Designing a minibinder against a bacterial DUF1801 domain-containing protein

The surface that our binder covered, on a bacterial DUF1801 domain-containing protein, was a patch of strands and loops where tyrosines and methionine lay among polar side chains and lysines. All the structures and binding outcomes here were computed, not measured.

The target sequence was: MKTPVAASIDEYIAAFPKETQVQLKHMHAIIHKAAPQAEEKISYGMPAFSLNGKNLIYFAGYKQHIGLYGVPDTKEFQKEFAAYKTSGKGTIQFPLGKPLPVSLITRIVKHRLKKSP

The 92-residue starting binder was: DDEELFEEIYELAEAILDSYLEVDEDDEDYDDAVEEAFEHIVNIVKEEDNGKLFSEKDIEELKKAMHKAAKKGDKESIKEAIKKFFEKVKKQ

Modelled complex:
């Protein structure tokens, strides 16, 4: 439920049910591997990854999915995004009951990094 | 650029609201989801108070508008209240 703003990604994740924590930890690990030079922090109440002082990628847990924000809106991912709920404004949702698509998330993160100065 | 940052915050708030309100109005968890959404969106707006995009008065107006909209019991009233708030602040 609602909590004070977490001081770290680990603290943020710990506030969720255990089954949600498993997938949040996996999302954290995927993004860290894809962007090891990015600074990790909590921004806007959720895990954030920044480069050169700019937040690039966020993720958050919800009751039925994990949200990924800062997603590039390009034709490169259009087919793969059809399997997921998307906003068309840089968000994609991953249902908690299914494994995270490691390759897709990795490519999203790397694509976002290349578009950042 | 303050305009670019403002638009990013609005788009983020809208996306986060949609994530919380994925739960149907009839769901037993709906009221909790609405409360969580409101707290999260207020925290987003409060974080940019340090950036001078939103005043304390703006934050109080947002809280009142969201709670008023929630009494109507439908998701669309909440979405509209938040949209109107961001549109109003953008004009200032």
């Amino acid at each position: 439920m609602k909590t004070p703003v977490a001081a770290s990604i680990d603290e943020y994740i710990a506030a969720f049910p255990k089954e949600t924590q498993v997938q949040l930890k996996h999302m954290h690990a995927i993004i860290h591997k894809a962007a090891p030079q990015a600074e990790e922090k909590i921004s806007y109440g959720m895990p954030a990854f920044s480069l050169n002082g700019k937040n690039l990628i966020y993720f958050a847990g919800y009751k039925q999915h994990i949200g990924l924000y800062g997603v590039p809106d390009t034709k490169e991912f259009q087919k793969e995004f059809a399997a997921y709920k998307t906003s068309g404004k840089g968000t994609i949702q991953f249902p908690l009951g299914k494994p995270l698509p490691v390759s897709l998330i990795t490519r999203i993160v790397k694509h976002r990094l290349k578009k950042s100065p | 650029d303050d305009e670019e940052l403002f638009e990013e915050i609005y788009e983020l708030a809208e996306a986060i609201l949609d994530s919380y309100l994925e739960v149907d109005e009839d769901d037993e968890d709906y009221d909790d989801a609405v409360e969580e959404a409101f707290e999260h969106i207020v925290n987003i707006v409060k974080e940019e108070d340090n950036g001078k995009l939103f005043s304390e008065k703006d934050i109080e107006e947002l809280k009142k508008a969201m709670h008023k909209a929630a009494k109507k019991g439908d998701k669309e009233s909440i979405k509209e209240a938040i949209k109107k708030f961001f549109e109003k602040v953008k004009k200032q």

From the binder's first helix, L12, A15 and I16 rested on target Y69, while S19 and Y20 met target Y62. From its second helix, H40, I44 and E47 gathered around target Y44, in a loop. This design was our first lead.

Round 1 tried S19D, E39Y and N43A, a variant expected to bind more weakly than the current lead. S19 had hydrogen-bonded to target H65, and the aspartate added bonds to target Y69 and Q93. On the second helix, position 39 traded target K2 for V5 and G45, and A43 reached target Y44. Binder E22 and E47 each lost a hydrogen bond, which may have offset the gains.

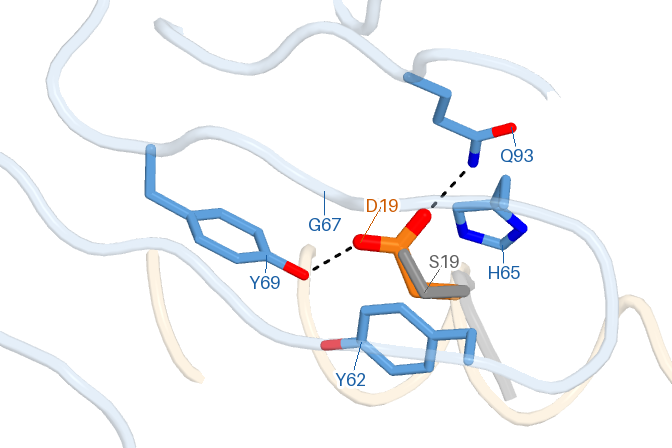
S19D beside target H65, Y69 and Q93, with the old side chain gray, the new one orange and target residues blue. Here and below, any dashes link polar atoms that lie close in one sampled model; the text counts only contacts that most of the models share.

For round 2's E14R and E22K, predicted affinity held about steady. These charge reversals on the first helix removed a salt bridge to target K89 and a hydrogen bond to target H65. Binder A15 and D18 picked up target S87, perhaps compensating. Neither change was kept.

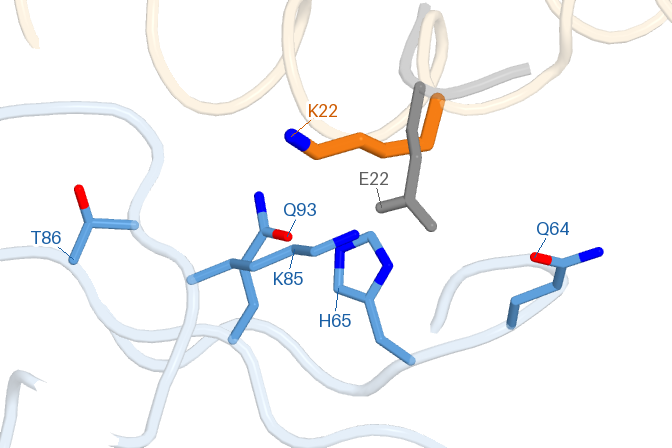
E22K near target H65, K85 and Q93.

Following I9V and I44Q in round 3, modelled affinity decreased relative to the current lead. Position 9 still grazed target Y44 and position 44 still lay against it, so the contacts did not explain the loss. Both changes did remove hydrocarbon near that ring.

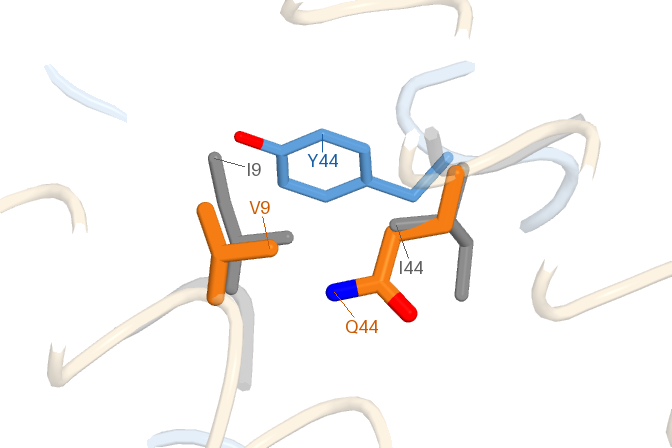
I44Q and I9V around target Y44.

Round 4 brought L5K, I16V and Y20I, and the computed effect was strongly unfavorable. The shorter V16 kept target Y69 but lost M46, while I20 stayed on target Y62 and K5 only brushed target Y44. Binder A15, S19 and E22 also lost contacts, suggesting that the first helix sat differently.

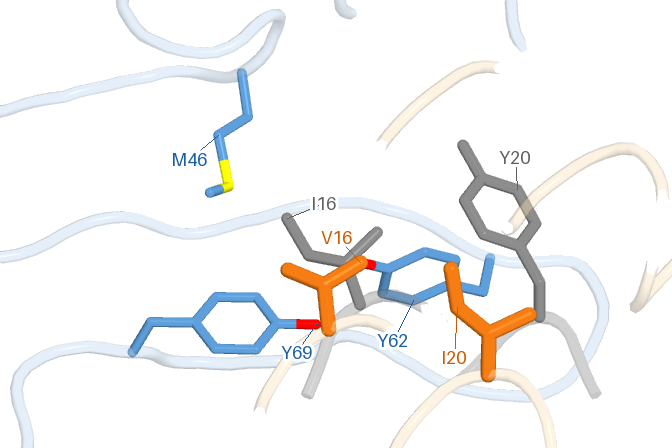
I16V and Y20I with target M46, Y62 and Y69.

Round 5's variant, L12E, E14D and E36A, was expected to bind far more weakly than the current lead. It could not be placed reliably on the target. L12 had nestled among target Y44, M46 and Y69, where burying a charge would probably be costly, though the other changes also altered contact residues.

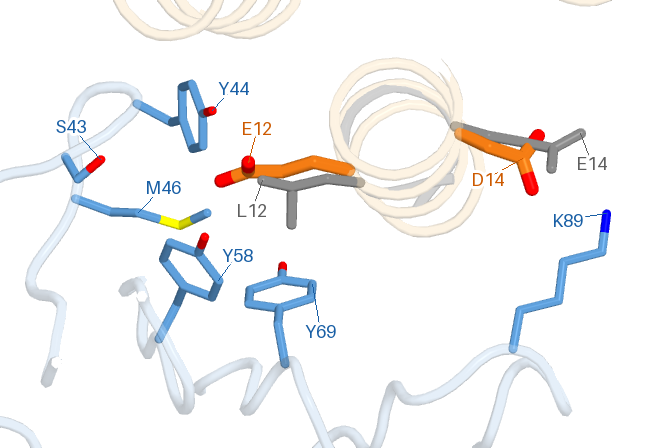
L12E and E14D laid onto the earlier pose, with target Y44, M46, Y69 and K89.

For I16V, S19D and E36K in round 6, predicted affinity improved, and this variant became the current lead. D19 again hydrogen-bonded to target H65, Y69 and Q93, all able to donate to a carboxylate. V16 made only glancing contact, and K36 gave up target M1. The aspartate was a plausible source of the gain, but both it and V16 had appeared in losing variants, so their company evidently mattered.

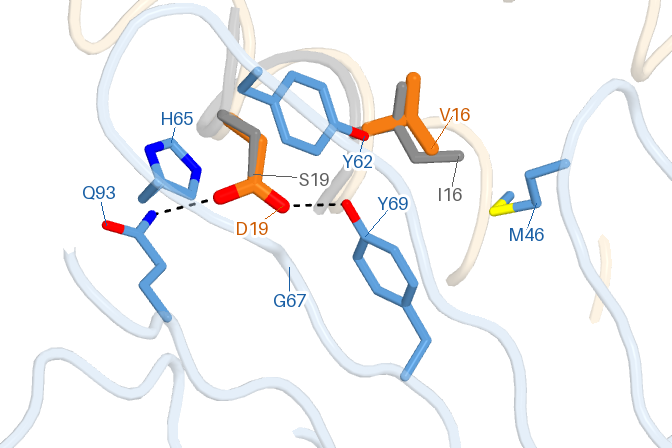
S19D and I16V with target M46, H65, Y69 and Q93.

After D19Y, N43Y and E47S in round 7, computed affinity fell far below that of the new lead. No dependable pose emerged. Tyrosine was probably too bulky for the aspartate's polar niche, and serine may have been too short to replace E47's bonds to target S43 and the Y44 backbone.

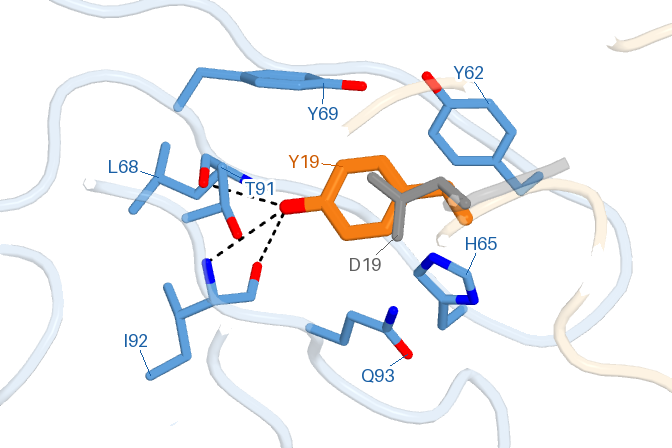
D19Y among target Y62, H65, Y69 and Q93.

Round 8 combined L5V, E8N and E48Q, with an unfavorable effect on predicted binding. Position 5 still skimmed target Y44, position 8 still lacked a steady partner, and Q48, in a binder loop, kept the hydrogen bond to target Y44 but lost the packing. These small differences offered no clear explanation.

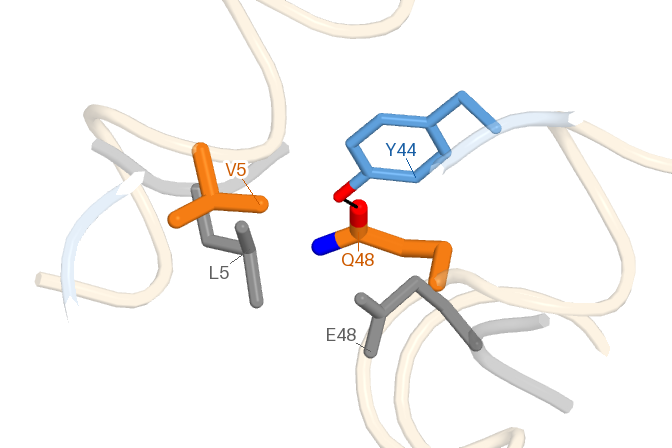
E48Q and L5V beside target Y44.

The L12V and Y20F variant of round 9 was expected to bind much more weakly. In the current lead, L12 touched target Y44, M46, Y58 and Y69, whereas valine reached only Y44. F20 stayed on target Y62 as the tyrosine had, so the shortened side chain at 12 seemed the likelier cause.

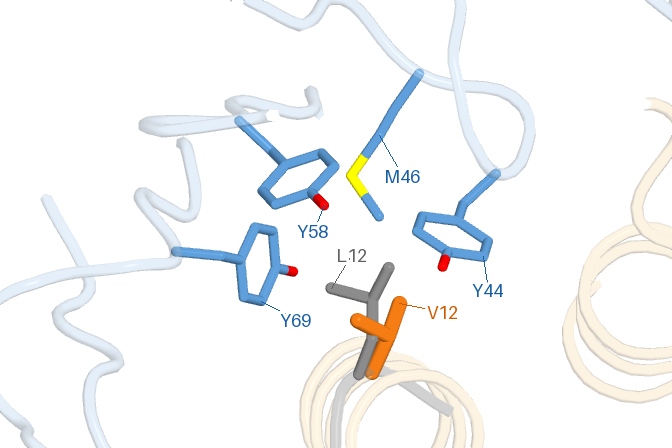
L12V with target Y44, M46, Y58 and Y69.

For L12M and V16M in round 10, modelled affinity declined. M12 retained leucine's partners, and M16 settled against target Y44 and M46, but binder I9 lost its packing on target Y44, and binder E47 its bond to target S43. The longer, flexible methionines may have filled space at their neighbors' expense.

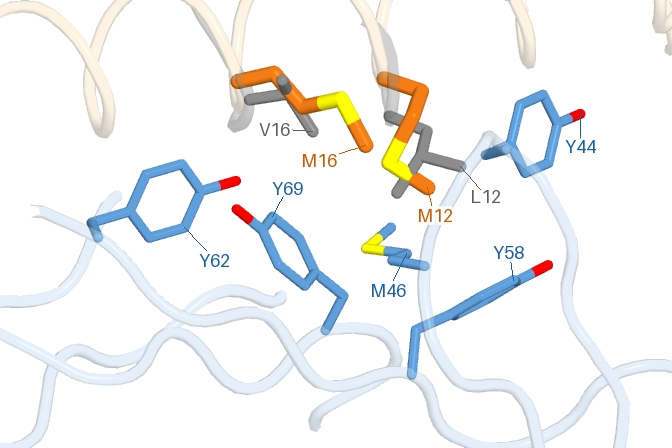
L12M and V16M with target Y44, M46, Y58 and Y69.

Following E4Y, D19N and D29Y in round 11, predicted affinity dropped sharply against the current lead. The binder took a different pose, without the salt bridges from E4 to target K54 and from D29 to target K63. N19 bonded to the backbone of target G61 instead of the aspartate's partners. With three negative charges removed together, none could be singled out.

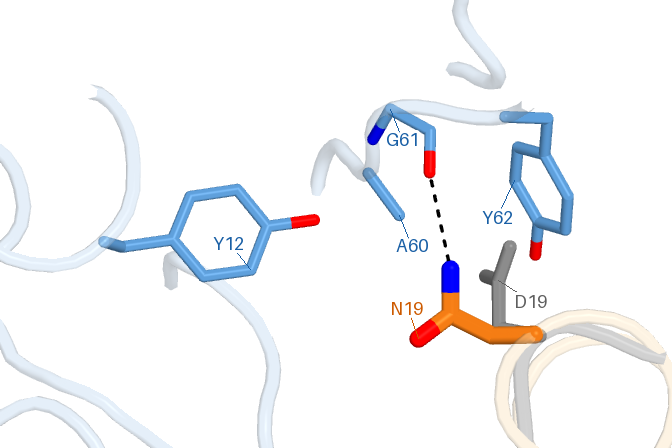
D19N near target G61 and Y62, with the old binder laid onto the new pose.

Round 12 introduced I9F, E22Y and N43I, and the computed effect was unfavorable. F9 only grazed target Y44, where isoleucine had fitted closely. Y22 stayed against target H65 and K85 but could not form glutamate's salt bridge with that lysine. Those losses may have outweighed I43's firmer contact with target V5.

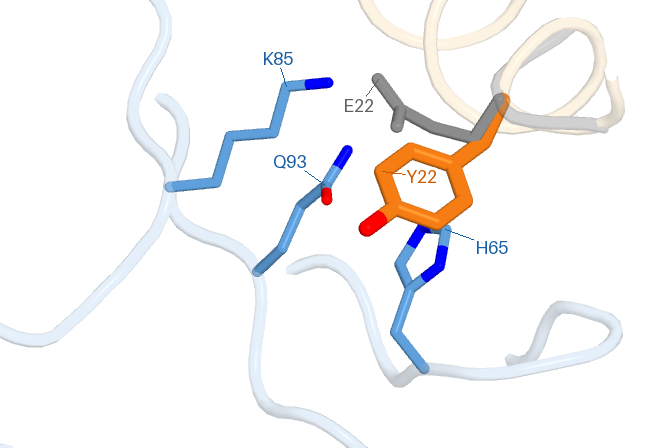
E22Y beside target H65, K85 and Q93.

Round 13's variant, E39I and E48D, was expected to bind more strongly than the current lead, and it took over that role. I39 lightly touched target M1 and T3, where glutamate had brushed T3, and the shorter D48 let go of target Y44. Neither obviously explained a gain. Binder K63 was no longer close to target K2, however, which may have eased repulsion between the lysines.

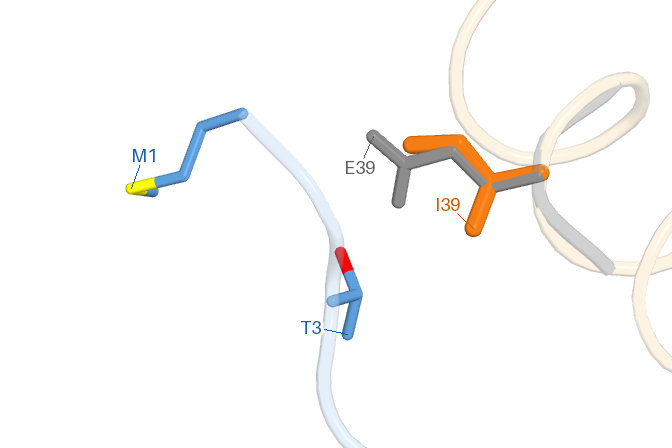
E39I near target M1 and T3.

For N43S, I44M and A69G in round 14, predicted affinity declined. S43 lost faint contacts with target T3 and V5, while M44 remained on target Y44. Binder position 69, in the third helix, had no steady target contact, but glycine there could have destabilized the helix.

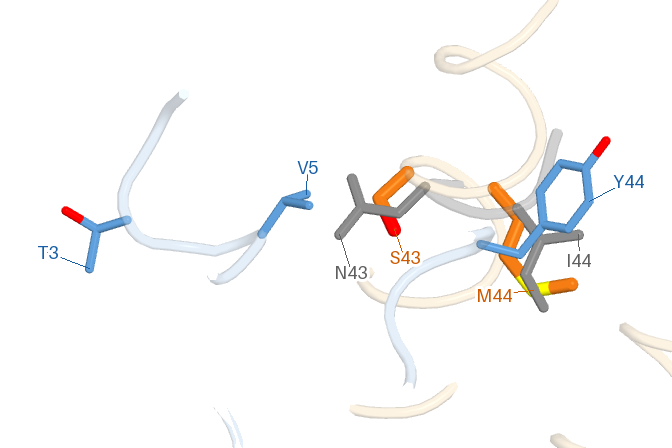
I44M and N43S with target T3, V5 and Y44.

After L12Y, A15K and I44M in round 15, modelled affinity decreased steeply from the current lead, and the binder's placement became uncertain. L12 and A15 had both rested on target Y69, so enlarging them together might have crowded the first helix off the target's strands.

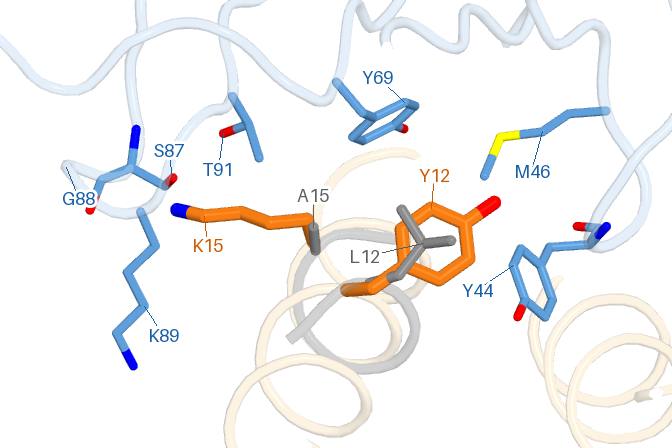
L12Y and A15K laid onto the earlier pose, with target Y44, M46, Y69 and K89.

Round 16 paired H40S with I44M, and the predicted effect was unfavorable. H40 had hydrogen-bonded to the backbone of target Y44 and leaned on target G45 and M46, and the small serine did neither. That seemed a likely cause, although M44, while still touching target Y44, had appeared only in losing variants.

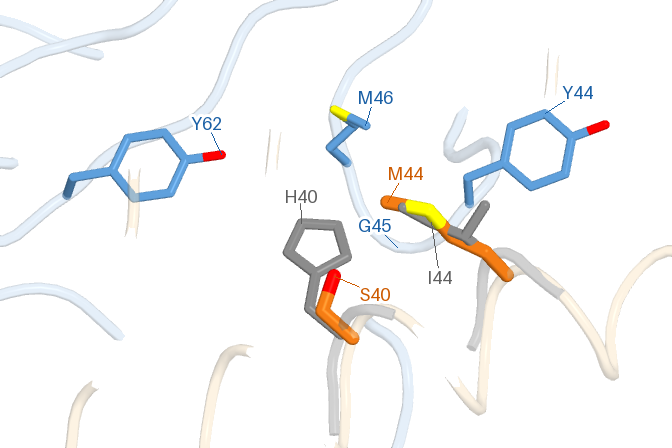
H40S and I44M beside target Y44, G45 and M46.

The L5F, D19T and K46R variant of round 17 was expected to bind far more weakly. F5 and R46 made only marginal contact with the target. T19 kept the hydrogen bond to target Y69 but lost those to H65 and Q93, suggesting that a hydroxyl could not stand in for the branched, charged carboxylate.

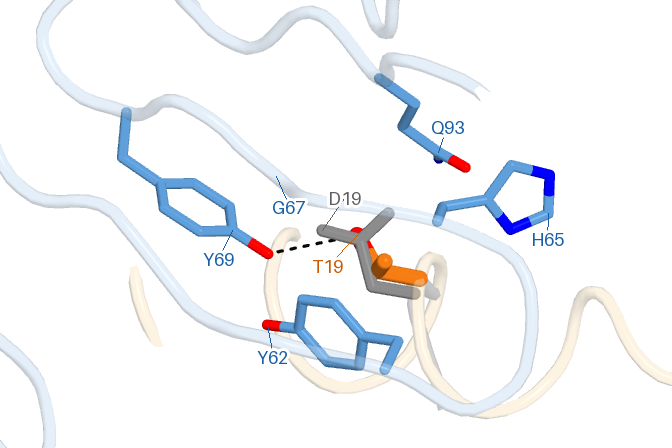
D19T with target Y62, H65, Y69 and Q93.

For F38T and N43S in round 18, computed affinity was about unchanged, and the current lead stayed. Position 38 had no lasting target contact before or after, and position 43 exchanged a light touch on target T3 and V5 for one on G45. This hinted that N43S had not driven round 14's decline.

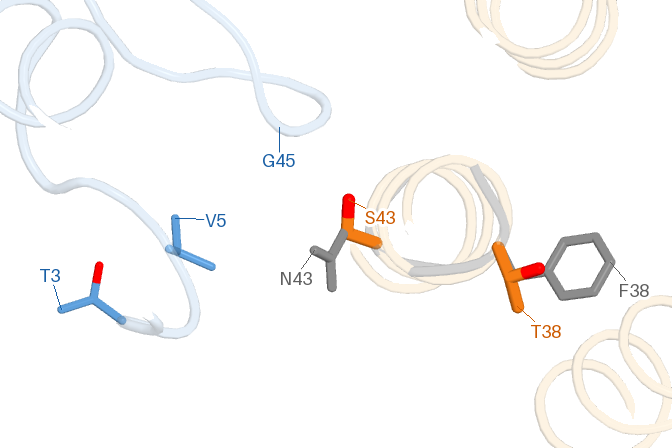
N43S and F38T with target T3, V5 and G45.

Following A15K and E47W in round 19, predicted affinity decreased relative to the current lead. K15 reached beyond target Y69 to K89 and T91, while binder L12 lost its contact with that tyrosine. W47 spread over target V5 and I42 through G45, but without glutamate's hydrogen bonds. Broader contact apparently did not repay the specific interactions lost.

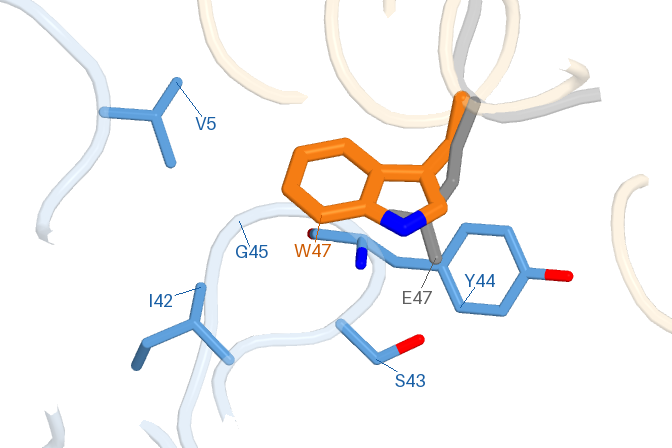
E47W with target V5, I42, S43, Y44 and G45.

The best design was therefore that of round 13, which carried I16V, S19D, E36K, E39I and E48D. It had a confidently modelled interface and was predicted to bind far better than the start.

Its sequence was: DDEELFEEIYELAEAVLDDYLEVDEDDEDYDDAVEKAFIHIVNIVKEDDNGKLFSEKDIEELKKAMHKAAKKGDKESIKEAIKKFFEKVKKQ

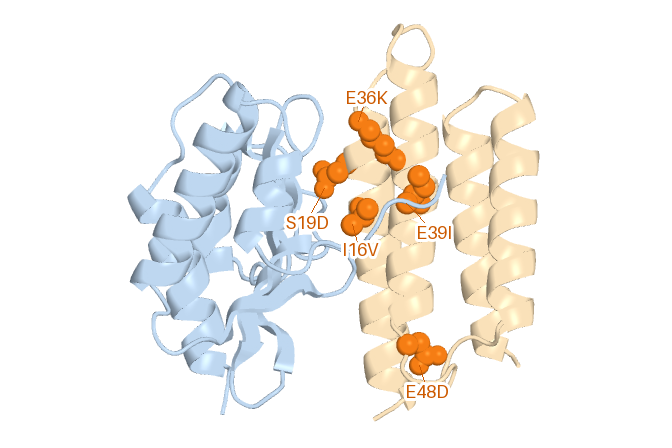
The whole final complex, with the target pale blue, the binder pale orange and side chains that differ from the start as orange spheres.

So what did this target want? On the binder's first helix, the predictions favored leucine at 12, spanning target Y44, M46, Y58 and Y69, and aspartate at 19, bonded to target H65, Y69 and Q93. Around them, they favored compact side chains at 15 and 16, an aromatic ring at 20 against target Y62, and acids at 22 and, on the second helix, 29 for target K85 and K63. The target's Y44 loop was best held by isoleucines at binder positions 9 and 44, with H40 and E47 bonding to its backbone.

The predictions went against variants that shortened, enlarged or charged position 12, replaced the aspartate at 19, or gave up the hydrogen bonds at 40 and 47. Because changes always came in groups, each preference remained an inference, but together they favored a snug hydrophobic center and well-matched polar partners over added bulk.